# Shaping a minibinder against a YdhG-like protein

The target was a YdhG-like domain-containing protein from Alphaproteobacteria.

Target sequence: MSDKVDAYIAALDGWQADTARLLRQEIAAAGDLAEDFKWGHPIWSAGGAVCLFKSFKSHMTFAFWRGAQLTDLDPRLEPGGSFNMAAIKLTGPDQITSNEVGRLVAAAIALNREHGDPMKTARA

Starting binder sequence: MSEEMIEEIIEDFENGTESASIMFPFIYEYLKDEYGKKKPELIEEMLEYYGKDDFKKVGQTIKKILQ

In silico complex, binder last:
């Protein structure tokens, strides 16, 4: 458990703090992931990069490195650029459930097992 | 990383598009690998602007690094 992730979540208030705690708990429960803090926010990896979340003033972004391949599981995933990254924008309480998080994270882990680290394949 | 991909990322950041932020891990790690020893202050500046959500300045800083 990362002290920097602890501090990041502790600085959040209201629905963002509640959501961050749910995401952290359900990501950790979905598989054998490494928790880290990079680029100013929490990130998780398993066989390569899996997901991150970032808090903004009035919303949160929950993003997956392989998110473009997960849109059938959650159509809220919006791709960006030429990479497979896609994100869900959360704007208030109770917008994502434990089951939704677990399903997305487990699928992302499986994609890394099949295709490798998306950070390395994006550089190829 | 292709020149076309880099230009797309710069344009998205300079337009202030929040969705550009999900591309930051890729462009940051690429530029740190290529320019981290040559231009460490600009790499640090880019990360600082990203942390402040100043995406326009992120894009401008990427252009400075590539000059």
């Amino acid at each position: 458990m990362s002290d920097k992730v602890d501090a990041y979540i502790a600085a959040l208030d209201g629905w963002q703090a509640d959501t961050a705690r749910l995401l952290r708990q359900e990501i950790a429960a979905a598989g054998d992931l490494a928790e880290d803090f990079k680029w100013g926010h929490p990130i998780w990896s398993a066989g390569g990069a899996v997901c991150l979340f970032k808090s903004f003033k009035s919303h949160m972004t929950f993003a997956f490195w392989r998110g473009a391949q997960l849109t059938d599981l959650d159509p809220r995933l919006e791709p960006g650029g030429s990479f497979n990254m896609a994100a869900i924008k959360l704007t208030g309480p109770d917008q994502i459930t434990s089951n939704e998080v677990g399903r997305l994270v487990a699928a992302a882990i499986a994609l890394n097992r099949e295709h490798g680290d998306p950070m390395k394949t994006a550089r190829a | 990383m292709s020149e076309e991909m880099i230009e797309e990322i710069i344009e998205d950041f300079e337009n202030g598009t929040e969705s550009a932020s999900i591309m930051f891990p890729f462009i940051y790690e690429y530029l740190k690998d290529e320019y981290g020893k040559k231009k460490p202050e600009l790499i640090e500046e880019m990360l600082e602007y990203y942390g402040k959500d100043d995406f326009k300045k992120v894009g401008q800083t990427i252009k400075k690094i590539l000059q």

All structures and binding effects described here were predicted by computation, and none was measured.

## Charged residues on the binder's second helix

The first variant changed E to R at position 18, in the binder's second helix, and was predicted to bind worse. E18 had formed a salt bridge with target K89. Arginine would set one positive charge against another, a plausible cause, although the variant could not be placed reliably on the target. The starting sequence remained the working design.

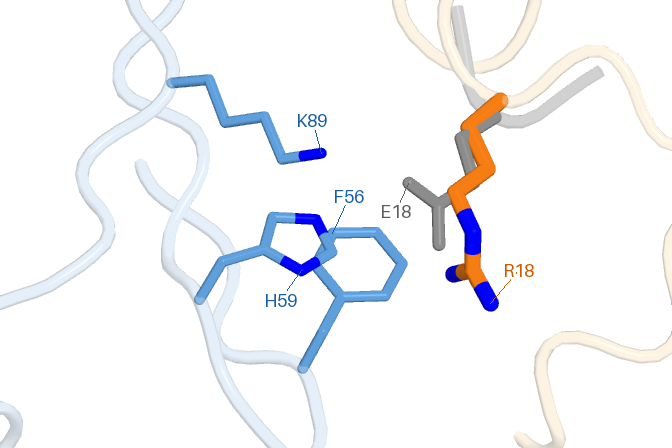
E (gray) to R (orange) at position 18, with the variant overlaid on the earlier design's pose and target F56, H59 and K89 in blue. Here and below, any dashes link polar atoms that lie close in one sampled model; the text counts only contacts that most of the models share.

Further along that helix, E to A at position 29 sent computed binding sharply down. E29 had hydrogen-bonded to target W39 and rested against both W39 and M119. Alanine's short side chain cannot make that bond, but without a dependable model of the complex this explanation stayed tentative.

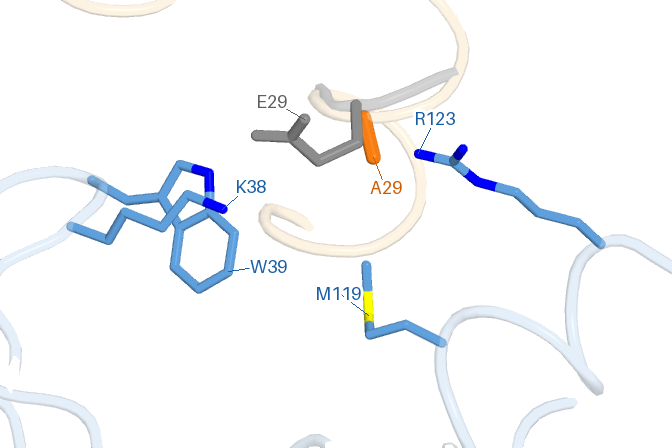
E to A at position 29, superimposed on the earlier design's pose beside target K38, W39, M119 and R123.

With E to H at position 18, the design became a much poorer predicted binder. Mostly neutral histidine would be a poor substitute in the salt bridge to target K89. The binding arrangement was again uncertain, so contacts could not show why histidine fared worse than arginine.

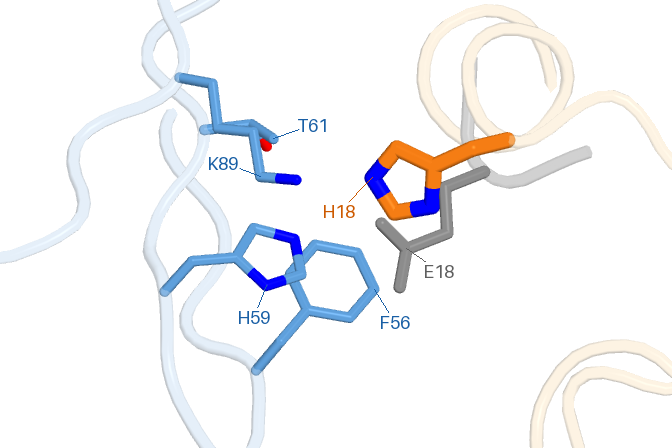
E to H at position 18, with target F56, H59, T61 and K89.

## The target loops around W39 and F83

G to I at position 51, in the binder's third helix, made the modelled interaction stronger. The glycine had only grazed target K54, whereas isoleucine lay against target G40. A glycine in the target leaves its backbone accessible, and the added hydrocarbon probably helped by covering it. Replacing the binder's flexible glycine may also have steadied the helix. This variant became the working design.

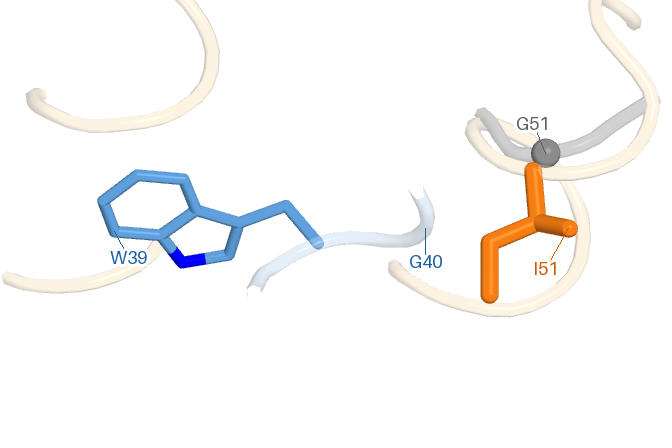
G to I at position 51, next to target W39 and G40.

Computed binding went up with M to D at position 23, in the second helix. Methionine had touched target G80 and F83, while aspartate kept only F83, so the contacts did not explain the gain. A short polar side chain may simply have suited the backbone of this glycine-rich loop. D23 joined I51 in the working design.

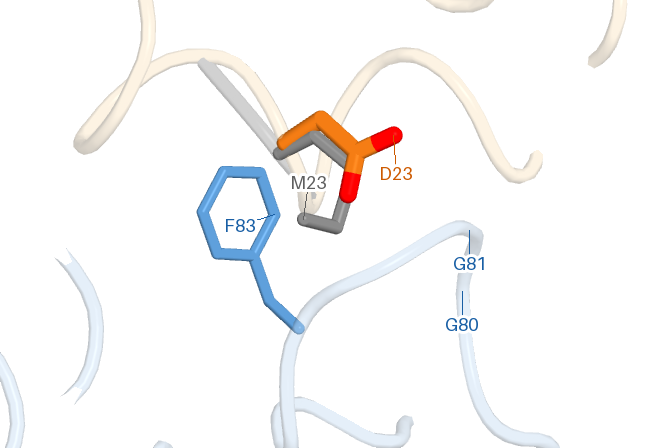
M to D at position 23, by target G80, G81 and F83.

Next door, F to Y at position 24 was expected to hurt binding. Both rings leaned on target W39, leaving no obvious cause in the contacts. One possibility was that the added hydroxyl had to shed water without finding a hydrogen-bonding partner. F24 was retained.

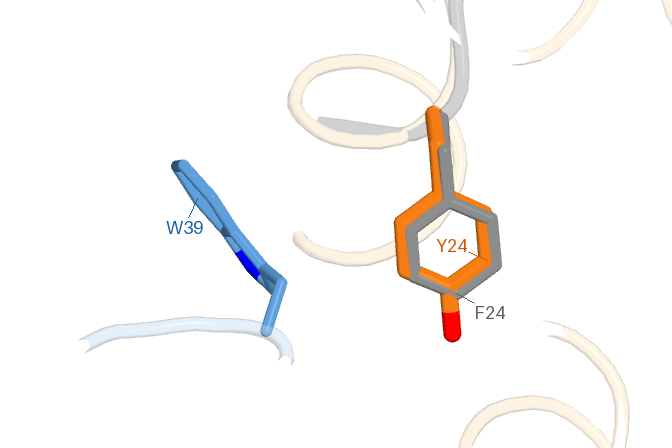
F to Y at position 24, with target W39.

D to G at position 23 made the modelled interaction much weaker. Where aspartate had sat against target F83, glycine hardly reached it. Methionine had also made that contact, suggesting that the position needed a side chain to meet the ring. Glycine's tendency to loosen helices may have added to the cost.

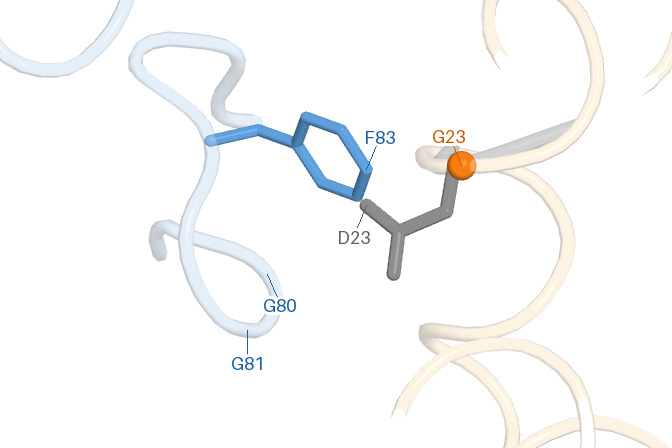
D to G at position 23, near target G80, G81 and F83.

The variant with L to W at position 47, in the third helix, was predicted to bind far worse. Tryptophan preserved leucine's contact with target W39 and added G40, and binder I22 picked up target A87. However, binder F24 lost target W39, binder M5 lost target S82, and binder E29 lost the salt bridge it made to target K38 in the working design. The bulky ring probably crowded its neighbours and shifted the wider fit.

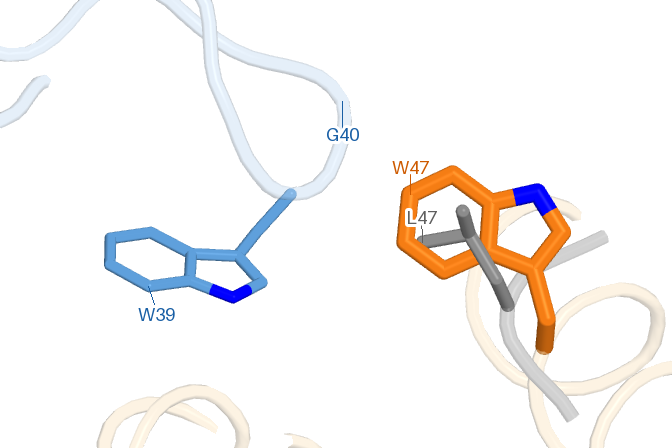
L to W at position 47, beside target W39 and G40.

## The surface spanning target W39 and M119

E to G at position 29 brought computed binding down. Glutamate had supplied the salt bridge to target K38, the hydrogen bond to W39 and contact with W39 and M119, while glycine merely brushed R123. Elsewhere, binder E18 traded target K89 for F56, binder I22 reached target A87, and binder D23 hydrogen-bonded to the backbone of target S82. Both substitutions at position 29 pointed to the value of glutamate's reach and polar tip, though why glycine cost less than alanine was unclear.

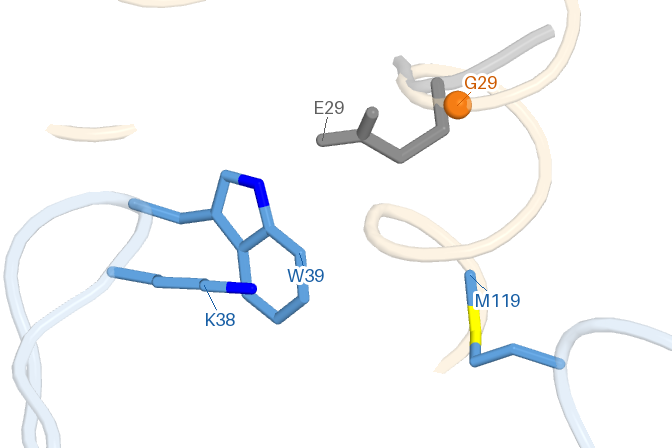
E to G at position 29, with target K38, W39 and M119.

F to W at position 26, in the second helix, gave a poorer predicted binder. Phenylalanine had nestled in a hydrophobic patch of target W65, F83, M85, M119 and A122. Tryptophan touched all of these plus P118, but binder P25 lost contact with target M119. The larger ring may have disturbed a patch that phenylalanine already fitted well.

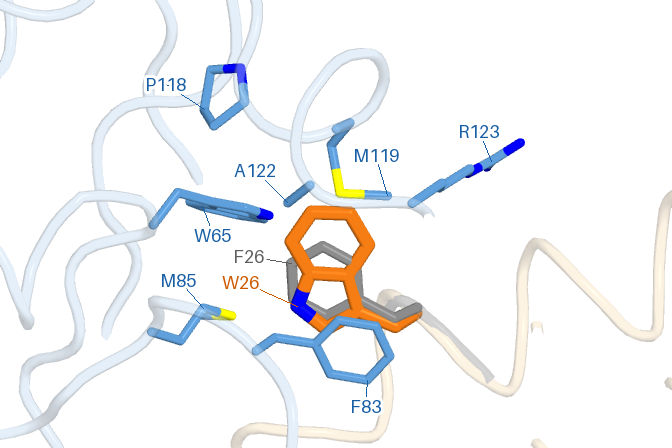
F to W at position 26, among target W65, F83, M85, P118, M119 and A122.

After L to G at position 47, computed binding fell steeply. Leucine's contact with target W39 vanished, and glycine found no lasting partner. The binder also lost the salt bridge from E18 to target K89 and the hydrogen bond from E29 to target W39. Taken with the tryptophan variant, this suggested that a medium-sized hydrophobic side chain at position 47 helped seat the whole binder.

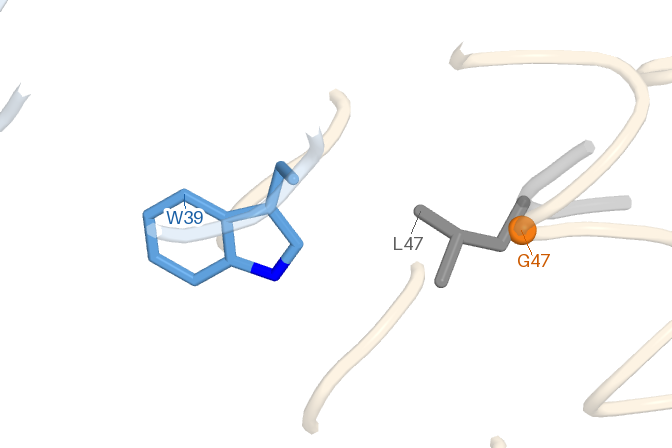
L to G at position 47, alongside target W39.

Y to F at position 28, in the second helix, left predicted binding essentially unchanged. Either ring rested on target W39, and binder S19 gained a contact with target G80. The hydroxyl therefore seemed dispensable, but the working design kept Y28.

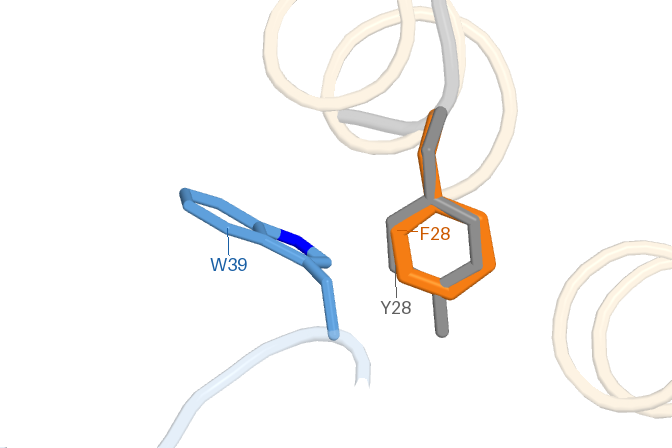
Y to F at position 28, with target W39.

## The target lysines K89 and K54

E to A at position 18 weakened the modelled interaction. The salt bridge to target K89 disappeared and alanine made no consistent contact, although binder D23 now touched target G81. Since a small side chain, a ring and a positive charge had all fallen short of glutamate, the negative charge was probably what mattered here.

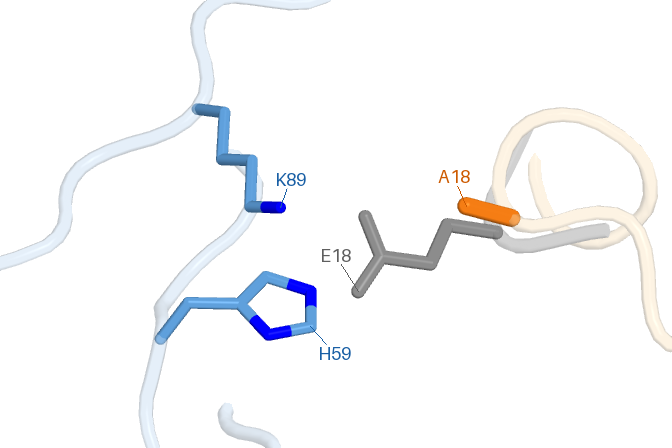
E to A at position 18, near target H59 and K89.

Computed binding stayed about level with Y to E at position 50, in the third helix. Tyrosine had lain against target W39, H41 and K54 and hydrogen-bonded to H41, whereas glutamate formed a salt bridge with K54. Binder D23 gained target G81 and a hydrogen bond to the S82 backbone, binder E18 exchanged target K89 for F56, and binder E29 lost its bridge to target K38. Gains and losses apparently cancelled, and the mutation was not carried forward.

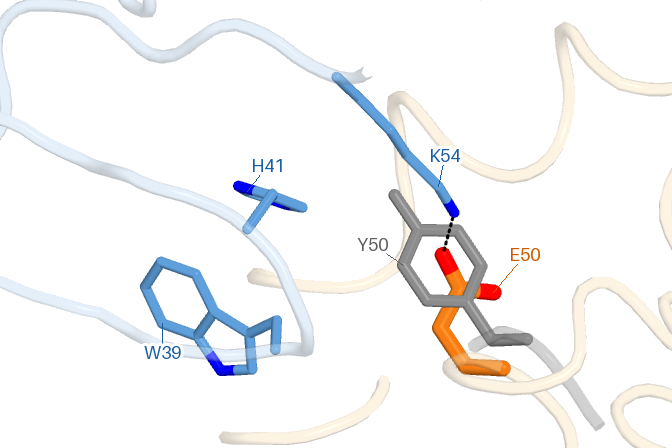
Y to E at position 50, with target W39, H41 and K54.

## Hydrophobic contacts along the binder's second helix

Y to L at position 28 was predicted to make the design bind worse. Leucine still touched target W39, but binder E29 lost its hydrogen bond to that residue and its salt bridge to target K38. Binder E18 shifted from target K89 to F56, while binder I22 and P25 gained target A87 and M85, respectively. Given that phenylalanine had been tolerated, a flat aromatic ring at position 28 may have helped organize the contacts around target W39.

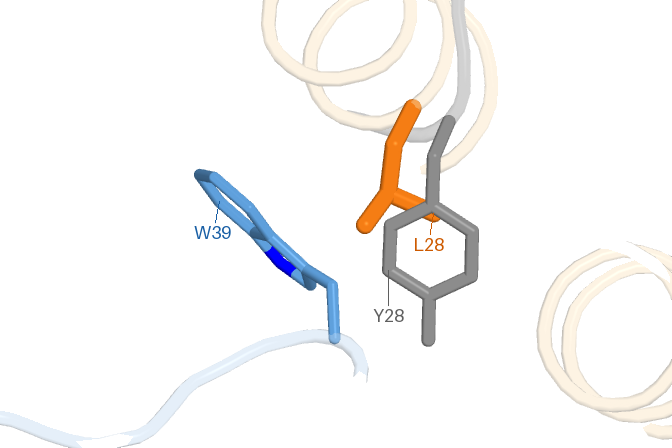
Y to L at position 28, beside target W39.

I to L at position 22 produced a far better predicted binder. Both side chains contacted target G80 and M85, but leucine met A87 in place of A86. Neighbouring binder D23 gained target G81 and a hydrogen bond to the S82 backbone, while binder I9 lost target F83. Leucine is the same size as isoleucine but branches further from the backbone and favors helices more, which may have allowed a closer fit. The new contacts had also appeared in variants that did not improve, so they alone could not explain the gain. L22 entered the working design.

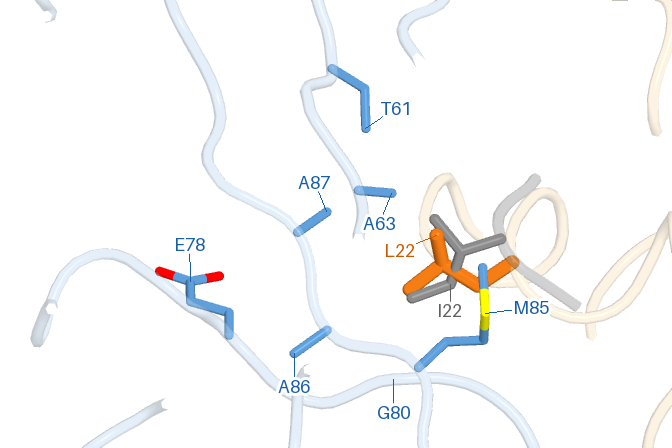
I to L at position 22, among target residues including G80, M85, A86 and A87.

F to M at position 26 lowered computed binding. Methionine held on to target F83, M119 and A122 but no longer met W65 or M85. Binder I9 regained target F83, binder L22 touched target A86, and binder Y50 hydrogen-bonded to target H41, evidently without making up the difference. A slender, flexible chain probably filled the hydrophobic patch less well than phenylalanine's ring, and F26 stayed.

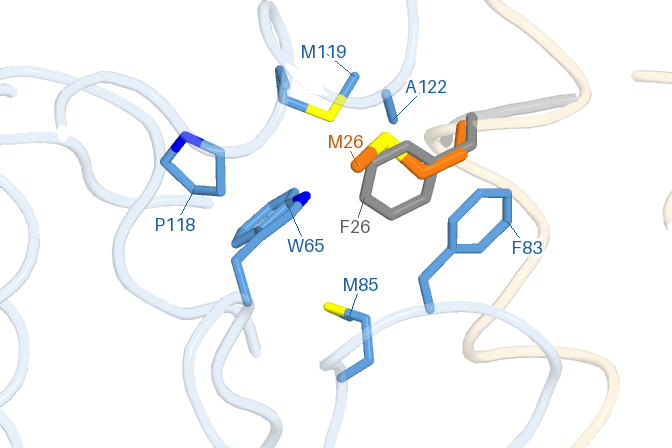
F to M at position 26, with target W65, F83, M85, P118, M119 and A122.

## The interface as a whole

The best design combined I to L at position 22, M to D at position 23 and G to I at position 51. It was predicted to bind far better than the starting sequence, and its interface was modelled with confidence.

Final binder sequence: MSEEMIEEIIEDFENGTESASLDFPFIYEYLKDEYGKKKPELIEEMLEYYIKDDFKKVGQTIKKILQ

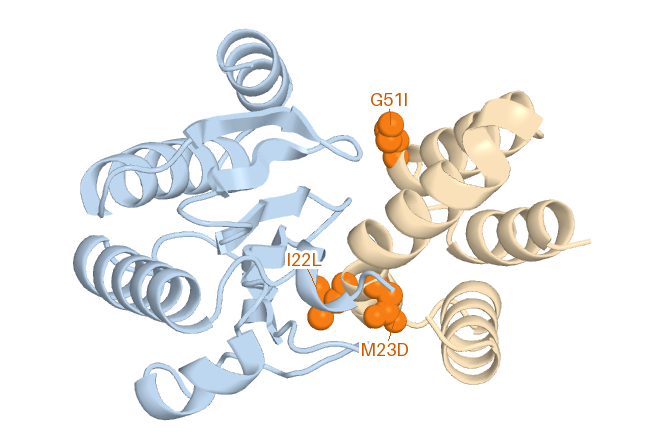
The whole final complex, with the target in pale blue, the binder in pale orange and the side chains that differ from the start as orange spheres.

The predictions favored a binder that fitted two hydrophobic regions closely. Around target F83 and M85, they preferred leucine at binder position 22, aspartate at 23 and phenylalanine at 26. Around target W39, they preferred phenylalanine at binder position 24, an aromatic ring at 28, glutamate at 29 and leucine at 47, with isoleucine at 51 covering target G40. They also favored glutamate at position 18, opposite target K89, while position 50, near target K54, accepted tyrosine or glutamate. Binder M5, P25, D53 and F55 touched the target too, but were never varied.

The predictions argued against removing the acid at position 18 or 29, placing glycine at 23 or 47, fitting tryptophan into 26 or 47, adding a hydroxyl at 24, and giving up the ring at 26 or 28. Matching side-chain shape and charge to each site appeared to matter more than touching additional target residues.